Nanobody design review for a Flavobacteriales peroxiredoxin

A loop tryptophan, directly beside a cysteine, marks this site on the target, a thioredoxin-dependent peroxiredoxin from Flavobacteriales. It belongs to a cluster of aromatic residues with several lysines nearby. Every structure and binding effect described here is computed by a prediction model, not measured.

Target sequence: MQNNNRTSLKSKLDEKKENFELKADDNKKRAYKEGQESVEKSGIVSSAKQVGEKAPNFTLNNALGQPVELNNYLKKGNVVLTWYRGGWCPYCNITLHELQQELPNFKANGATLIALTPELPDKSISTAEKHDLEFEVLSDLGNKIAKEYGIVFKLTDEVAEMYNKSFDMNGYNGDKSNELPLAATYIINKSGEIIYAFLDADYRNRAEPSEITAFLKKN

Starting nanobody: EVQLVESGGGLVQPGGSLRLSCAASGFTFSDYAMGWFRQAPGQEREFVALIYRGNGDTDYEDSAKGRFTISRDNAKNTVYLQMNSLKPEDTGVYFCAASDSFEGTENNMDYWGQGTQVTVSS

Numbering runs sequentially along each chain, without an antibody scheme. In the starting model, the binder's CDR3 sets Phe102 among target Tyr32, Trp88, Pro90, Tyr91, Tyr163, Phe167 and Tyr203, while CDR2 lies along target Lys165 to Phe167. The binder's acidic residues pair with target lysines: Asp31 with Lys130, Asp59 with Lys165, and Asp100 and Glu103 with Lys16. Each round is compared with the parent sequence, the best design up to that point.

Round 1 makes Asp100Ile/Phe102Ile in CDR3, and predicted affinity decreases. The pair removes the charge facing target Lys16 and the ring seated in the aromatic cluster. The model cannot place the variant reliably, and either loss could be responsible.

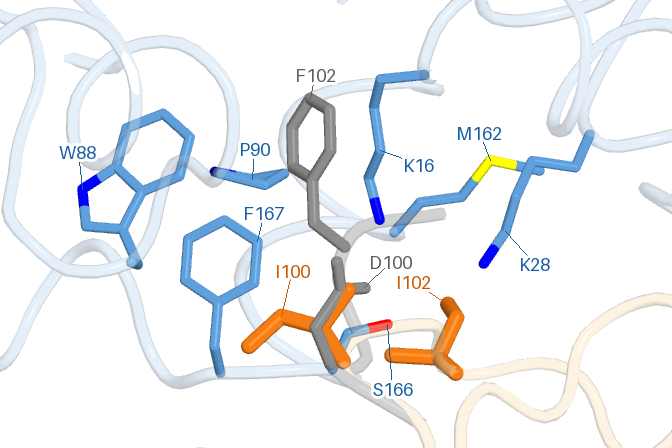
Asp100Ile/Phe102Ile is overlaid on the parent's pose, with old side chains gray, new ones orange and target residues, including Lys16, Trp88 and Phe167, blue. Throughout, dashed lines are the polar contacts of just the one model drawn; the text counts only contacts that most of the models share.

Round 2, Asp59Gln in CDR2, is inferior by the score. Glutamine can hydrogen bond but cannot reproduce the aspartate's salt bridge to target Lys165. No dependable binding mode emerges, which suggests that the charge helps position this loop.

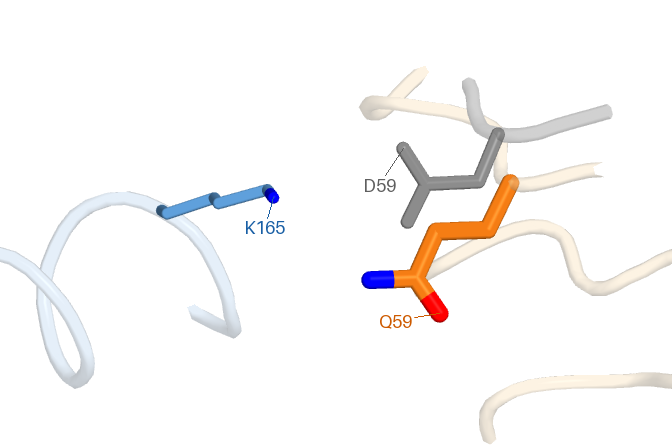
Asp59Gln is shown with target Lys165.

In round 3, Asp100Leu in CDR3 is predicted to diminish binding. Binder Phe102 is intact this time, yet the placement is again uncertain. Trading the salt bridge to target Lys16 for a hydrocarbon side chain appears costly by itself.

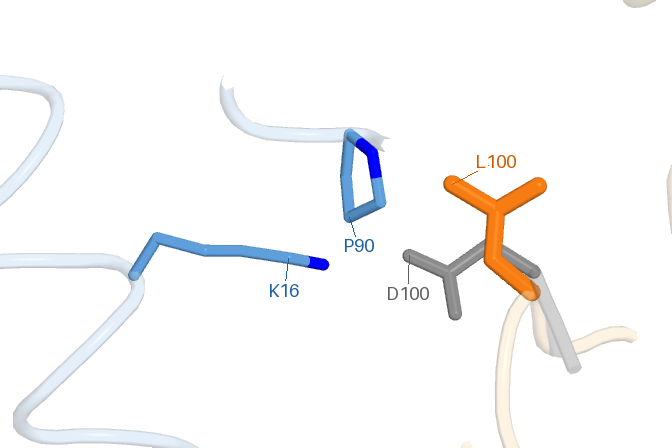
Asp100Leu is overlaid on the parent's pose beside target Lys16 and Pro90.

Round 4 introduces Thr105Asp in CDR3, and predicted affinity increases sharply. Threonine rests against target Lys28, whereas aspartate lies against target Ala24 and Asp25 and hydrogen bonds to the Asp25 backbone. A carboxylate is a good partner for a backbone amide, which may explain why it suits a spot next to another acid. This variant becomes the parent sequence.

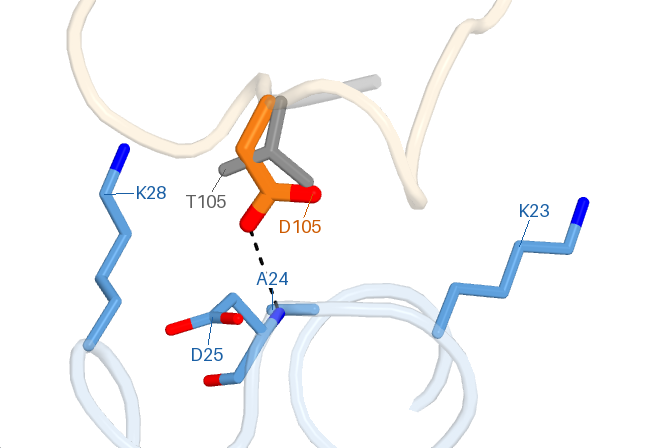
Thr105Asp is shown with target Lys23, Ala24, Asp25 and Lys28.

Round 5, Asp110Glu in CDR3, leaves predicted affinity essentially unchanged. The aspartate only grazes target Asn19, and the longer glutamate finds no consistent partner. Such a conservative change at the margin probably alters little, and it is not kept.

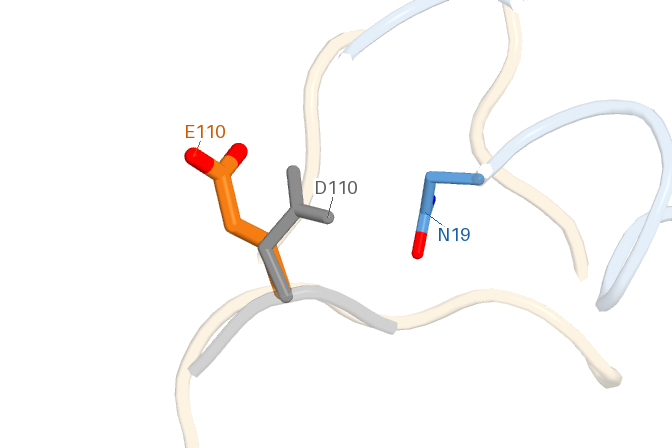
Asp110Glu is shown with target Asn19.

Round 6 makes Asp57Ser/Asn108Ser, in CDR2 and CDR3, and the predicted effect is strongly negative. Binder Ser57 still touches target Lys165. Binder Ser108 keeps target Lys23 but gives up the asparagine's hydrogen bond to Asn19 and its contact with Ala24. Elsewhere, binder Phe102 loses its packing and Glu103 its hydrogen bond with target Tyr91, and binder Ser101 leaves target Ser166. The shorter residue at 108 may loosen CDR3, though the two mutations are not separated.

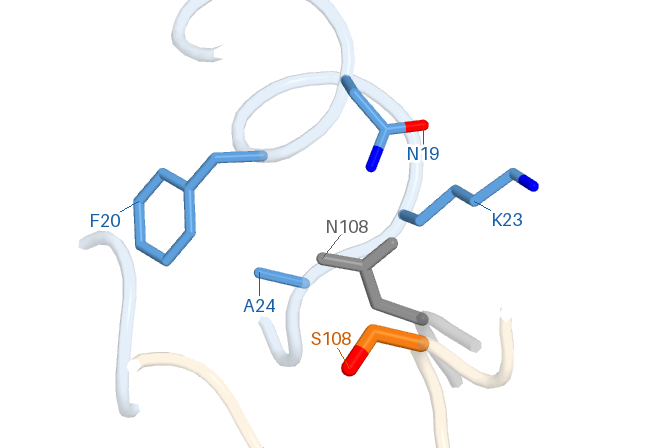
Asn108Ser is shown with target Asn19, Phe20, Lys23 and Ala24.

In round 7, Asp100Ser in CDR3 is far inferior by the score. Without the aspartate that pairs with target Lys16, the model settles on no reliable complex. Small, polar serine falls short, as leucine does, so the missing charge is the likeliest common cause.

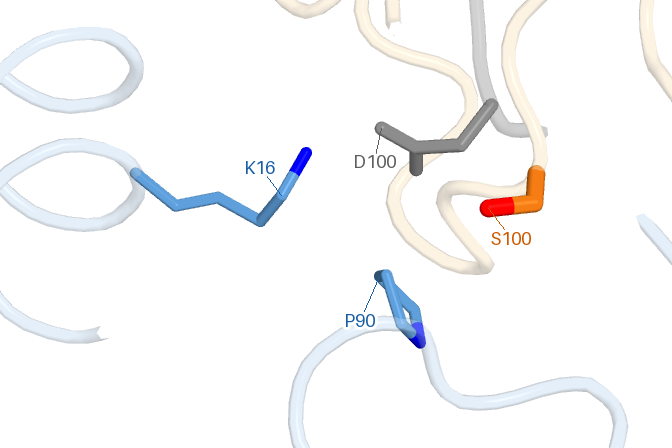
Asp100Ser is shown with target Lys16 and Pro90.

Round 8, Tyr52Ala in CDR2, is predicted to diminish binding greatly. The tyrosine lies against target Lys165 and Ser166, offering a broad surface that a methyl group cannot supply. The variant's position is uncertain, consistent with the ring supporting this side of the interface.

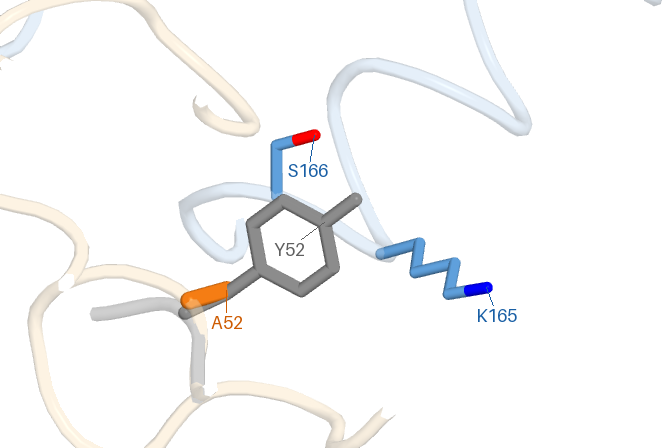
Tyr52Ala is overlaid on the parent's pose beside target Lys165 and Ser166.

Round 9 makes Asp57Asn/Phe102Met, in CDR2 and CDR3, and the predicted effect is positive. Binder Asn57 hydrogen bonds to the backbone of target Lys165, a residue the aspartate merely touches. Binder Met102 keeps the backbone hydrogen bond to target Tyr32 and most of the phenylalanine's neighbours, exchanging Tyr91 for Cys89. Binder Asp100 also gains contact with target Pro90, and binder Asp110 a salt bridge to target Lys16. Flexible methionine may fit the cluster more closely, and asparagine adds a hydrogen bond donor, but neither can be credited alone. Both enter the parent sequence.

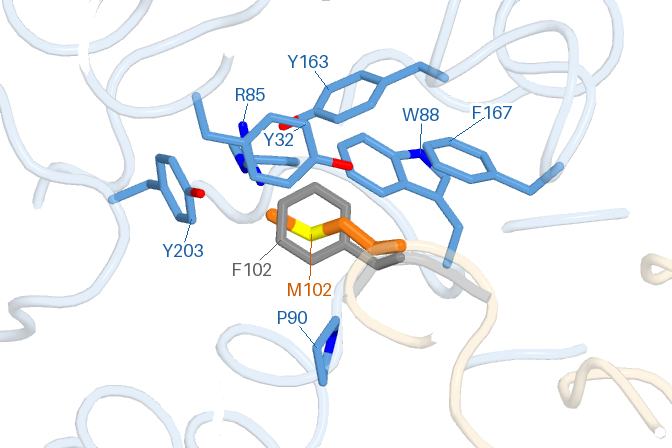
Phe102Met is shown among target Tyr32, Arg85, Trp88, Pro90, Tyr163, Phe167 and Tyr203.

With Glu103Trp in CDR3, in round 10, predicted affinity decreases steeply. Tryptophan retains contact with target Phe20 and bonds through its backbone to Lys28, but forfeits the glutamate's salt bridge to Lys16 and hydrogen bond to Tyr91. Binder Asp105 loses its bond to the target Asp25 backbone and sits near that residue's like charge. The new contacts with target Cys89 and Pro90 also disappear, suggesting that the bulky ring shifts the loop.

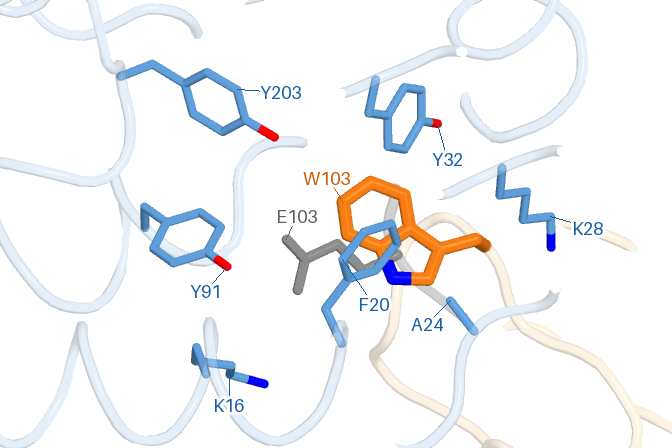
Glu103Trp is shown with target residues including Lys16, Phe20, Lys28 and Tyr91.

Round 11, Asn107Thr/Asn108Asp in CDR3, is markedly inferior by the score. Binder position 107 only brushes the target with either residue. Binder Asp108, like serine earlier, keeps target Lys23 but loses Asn19 and Ala24. Salt bridges form from binder Asp105 to target Lys28 and from binder Asp110 to target Lys23, while the target's Asp25 backbone bond, its Cys89 contact and its Pro90 contact with binder Asp100 are lost. The amide at 108 probably matters, although it is never changed alone.

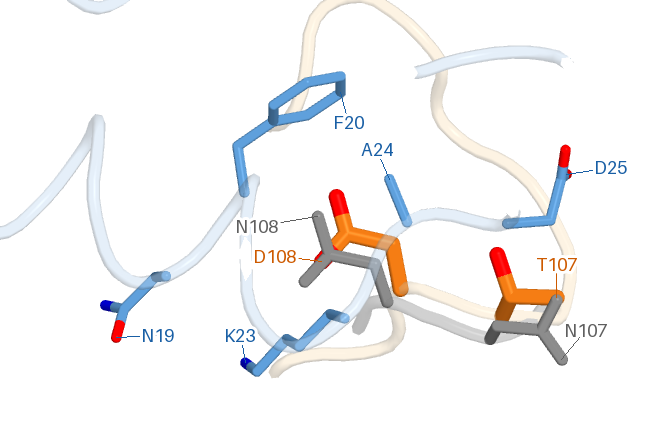
Asn107Thr/Asn108Asp is shown with target Asn19, Phe20, Lys23, Ala24 and Asp25.

In round 12, Arg53Ile in CDR2 is predicted to boost binding. Arginine touches target Phe167 and hydrogen bonds to Tyr172. Isoleucine gives up Tyr172, keeps Phe167 and makes a backbone-to-backbone hydrogen bond with target Ser166, whose backbone now also bonds to binder Ser101. A compact hydrophobic residue may let the main chains approach more closely. The mutation is carried forward.

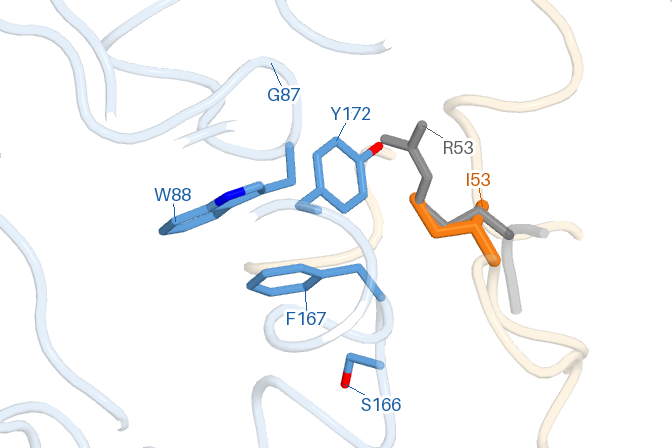
Arg53Ile is shown with target Gly87, Trp88, Ser166, Phe167 and Tyr172.

Round 13 places Asp31Pro in CDR1, with a large negative predicted effect. Proline cannot form the aspartate's salt bridge to target Lys130, and it also constrains the backbone. With no trustworthy model of the complex, the two causes cannot be told apart.

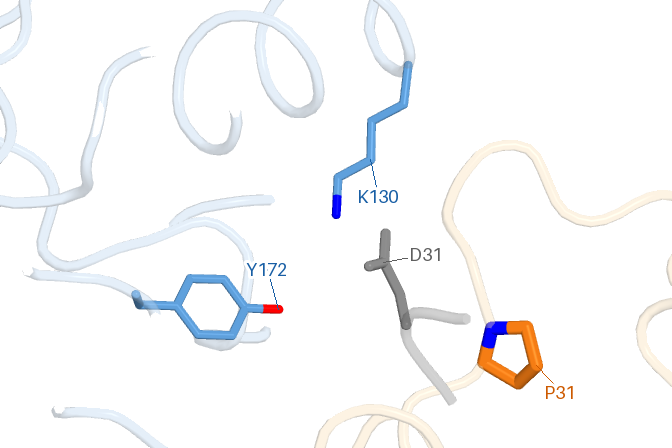
Asp31Pro is overlaid on the parent's pose beside target Lys130 and Tyr172.

Round 14 makes the CDR3 reversion Asp105Thr, and predicted affinity decreases. Threonine returns to target Lys28, abandoning Ala24 and the Asp25 backbone bond. The preference for aspartate therefore persists alongside the later mutations, and the parent sequence stands.

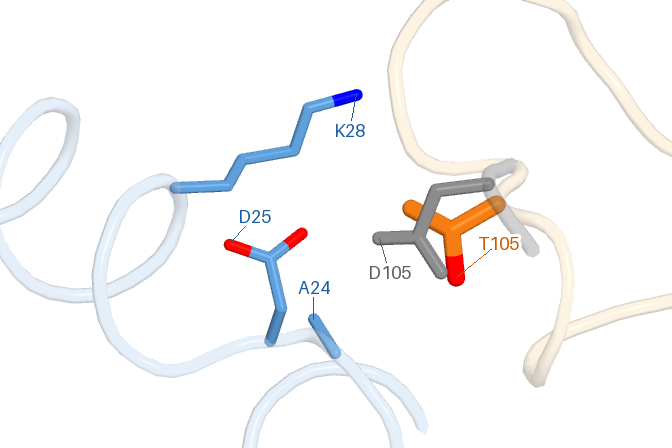
Asp105Thr is shown with target Ala24, Asp25 and Lys28.

The best design overall comes from round 12 and carries Arg53Ile/Asp57Asn/Phe102Met/Thr105Asp. It is far superior to the start by the score, and its interface is modelled with confidence.

Final nanobody: EVQLVESGGGLVQPGGSLRLSCAASGFTFSDYAMGWFRQAPGQEREFVALIYIGNGNTDYEDSAKGRFTISRDNAKNTVYLQMNSLKPEDTGVYFCAASDSMEGDENNMDYWGQGTQVTVSS

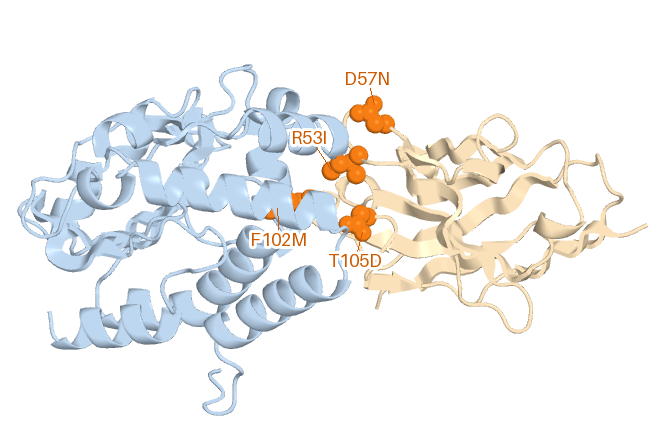
The whole final complex is shown with the target pale blue, the binder pale orange and side chains that differ from the start as orange spheres.

The predictions favor a binder with a hydrophobic centre and acidic residues around it. Binder position 102 fills the aromatic cluster at target Trp88, with methionine preferred when introduced together with Asn57. Carboxylates belong at binder 100 and 103 for target Lys16, at 59 for Lys165 and probably at 31 for Lys130. In CDR2, the favored combination is an aromatic ring at 52, a compact hydrophobic residue at 53 and an amide at 57, lying along target Lys165 to Phe167. In CDR3, aspartate at 105 reaches the target Asp25 backbone, and asparagine at 108 appears worth keeping for target Asn19.

The predictions argue against neutralizing those acids, trimming binder Tyr52 to alanine, or placing a bulky ring at 103 or proline at 31. Extra salt bridges do not appear to compensate when the hydrogen bonds and packing that seat CDR3 are lost.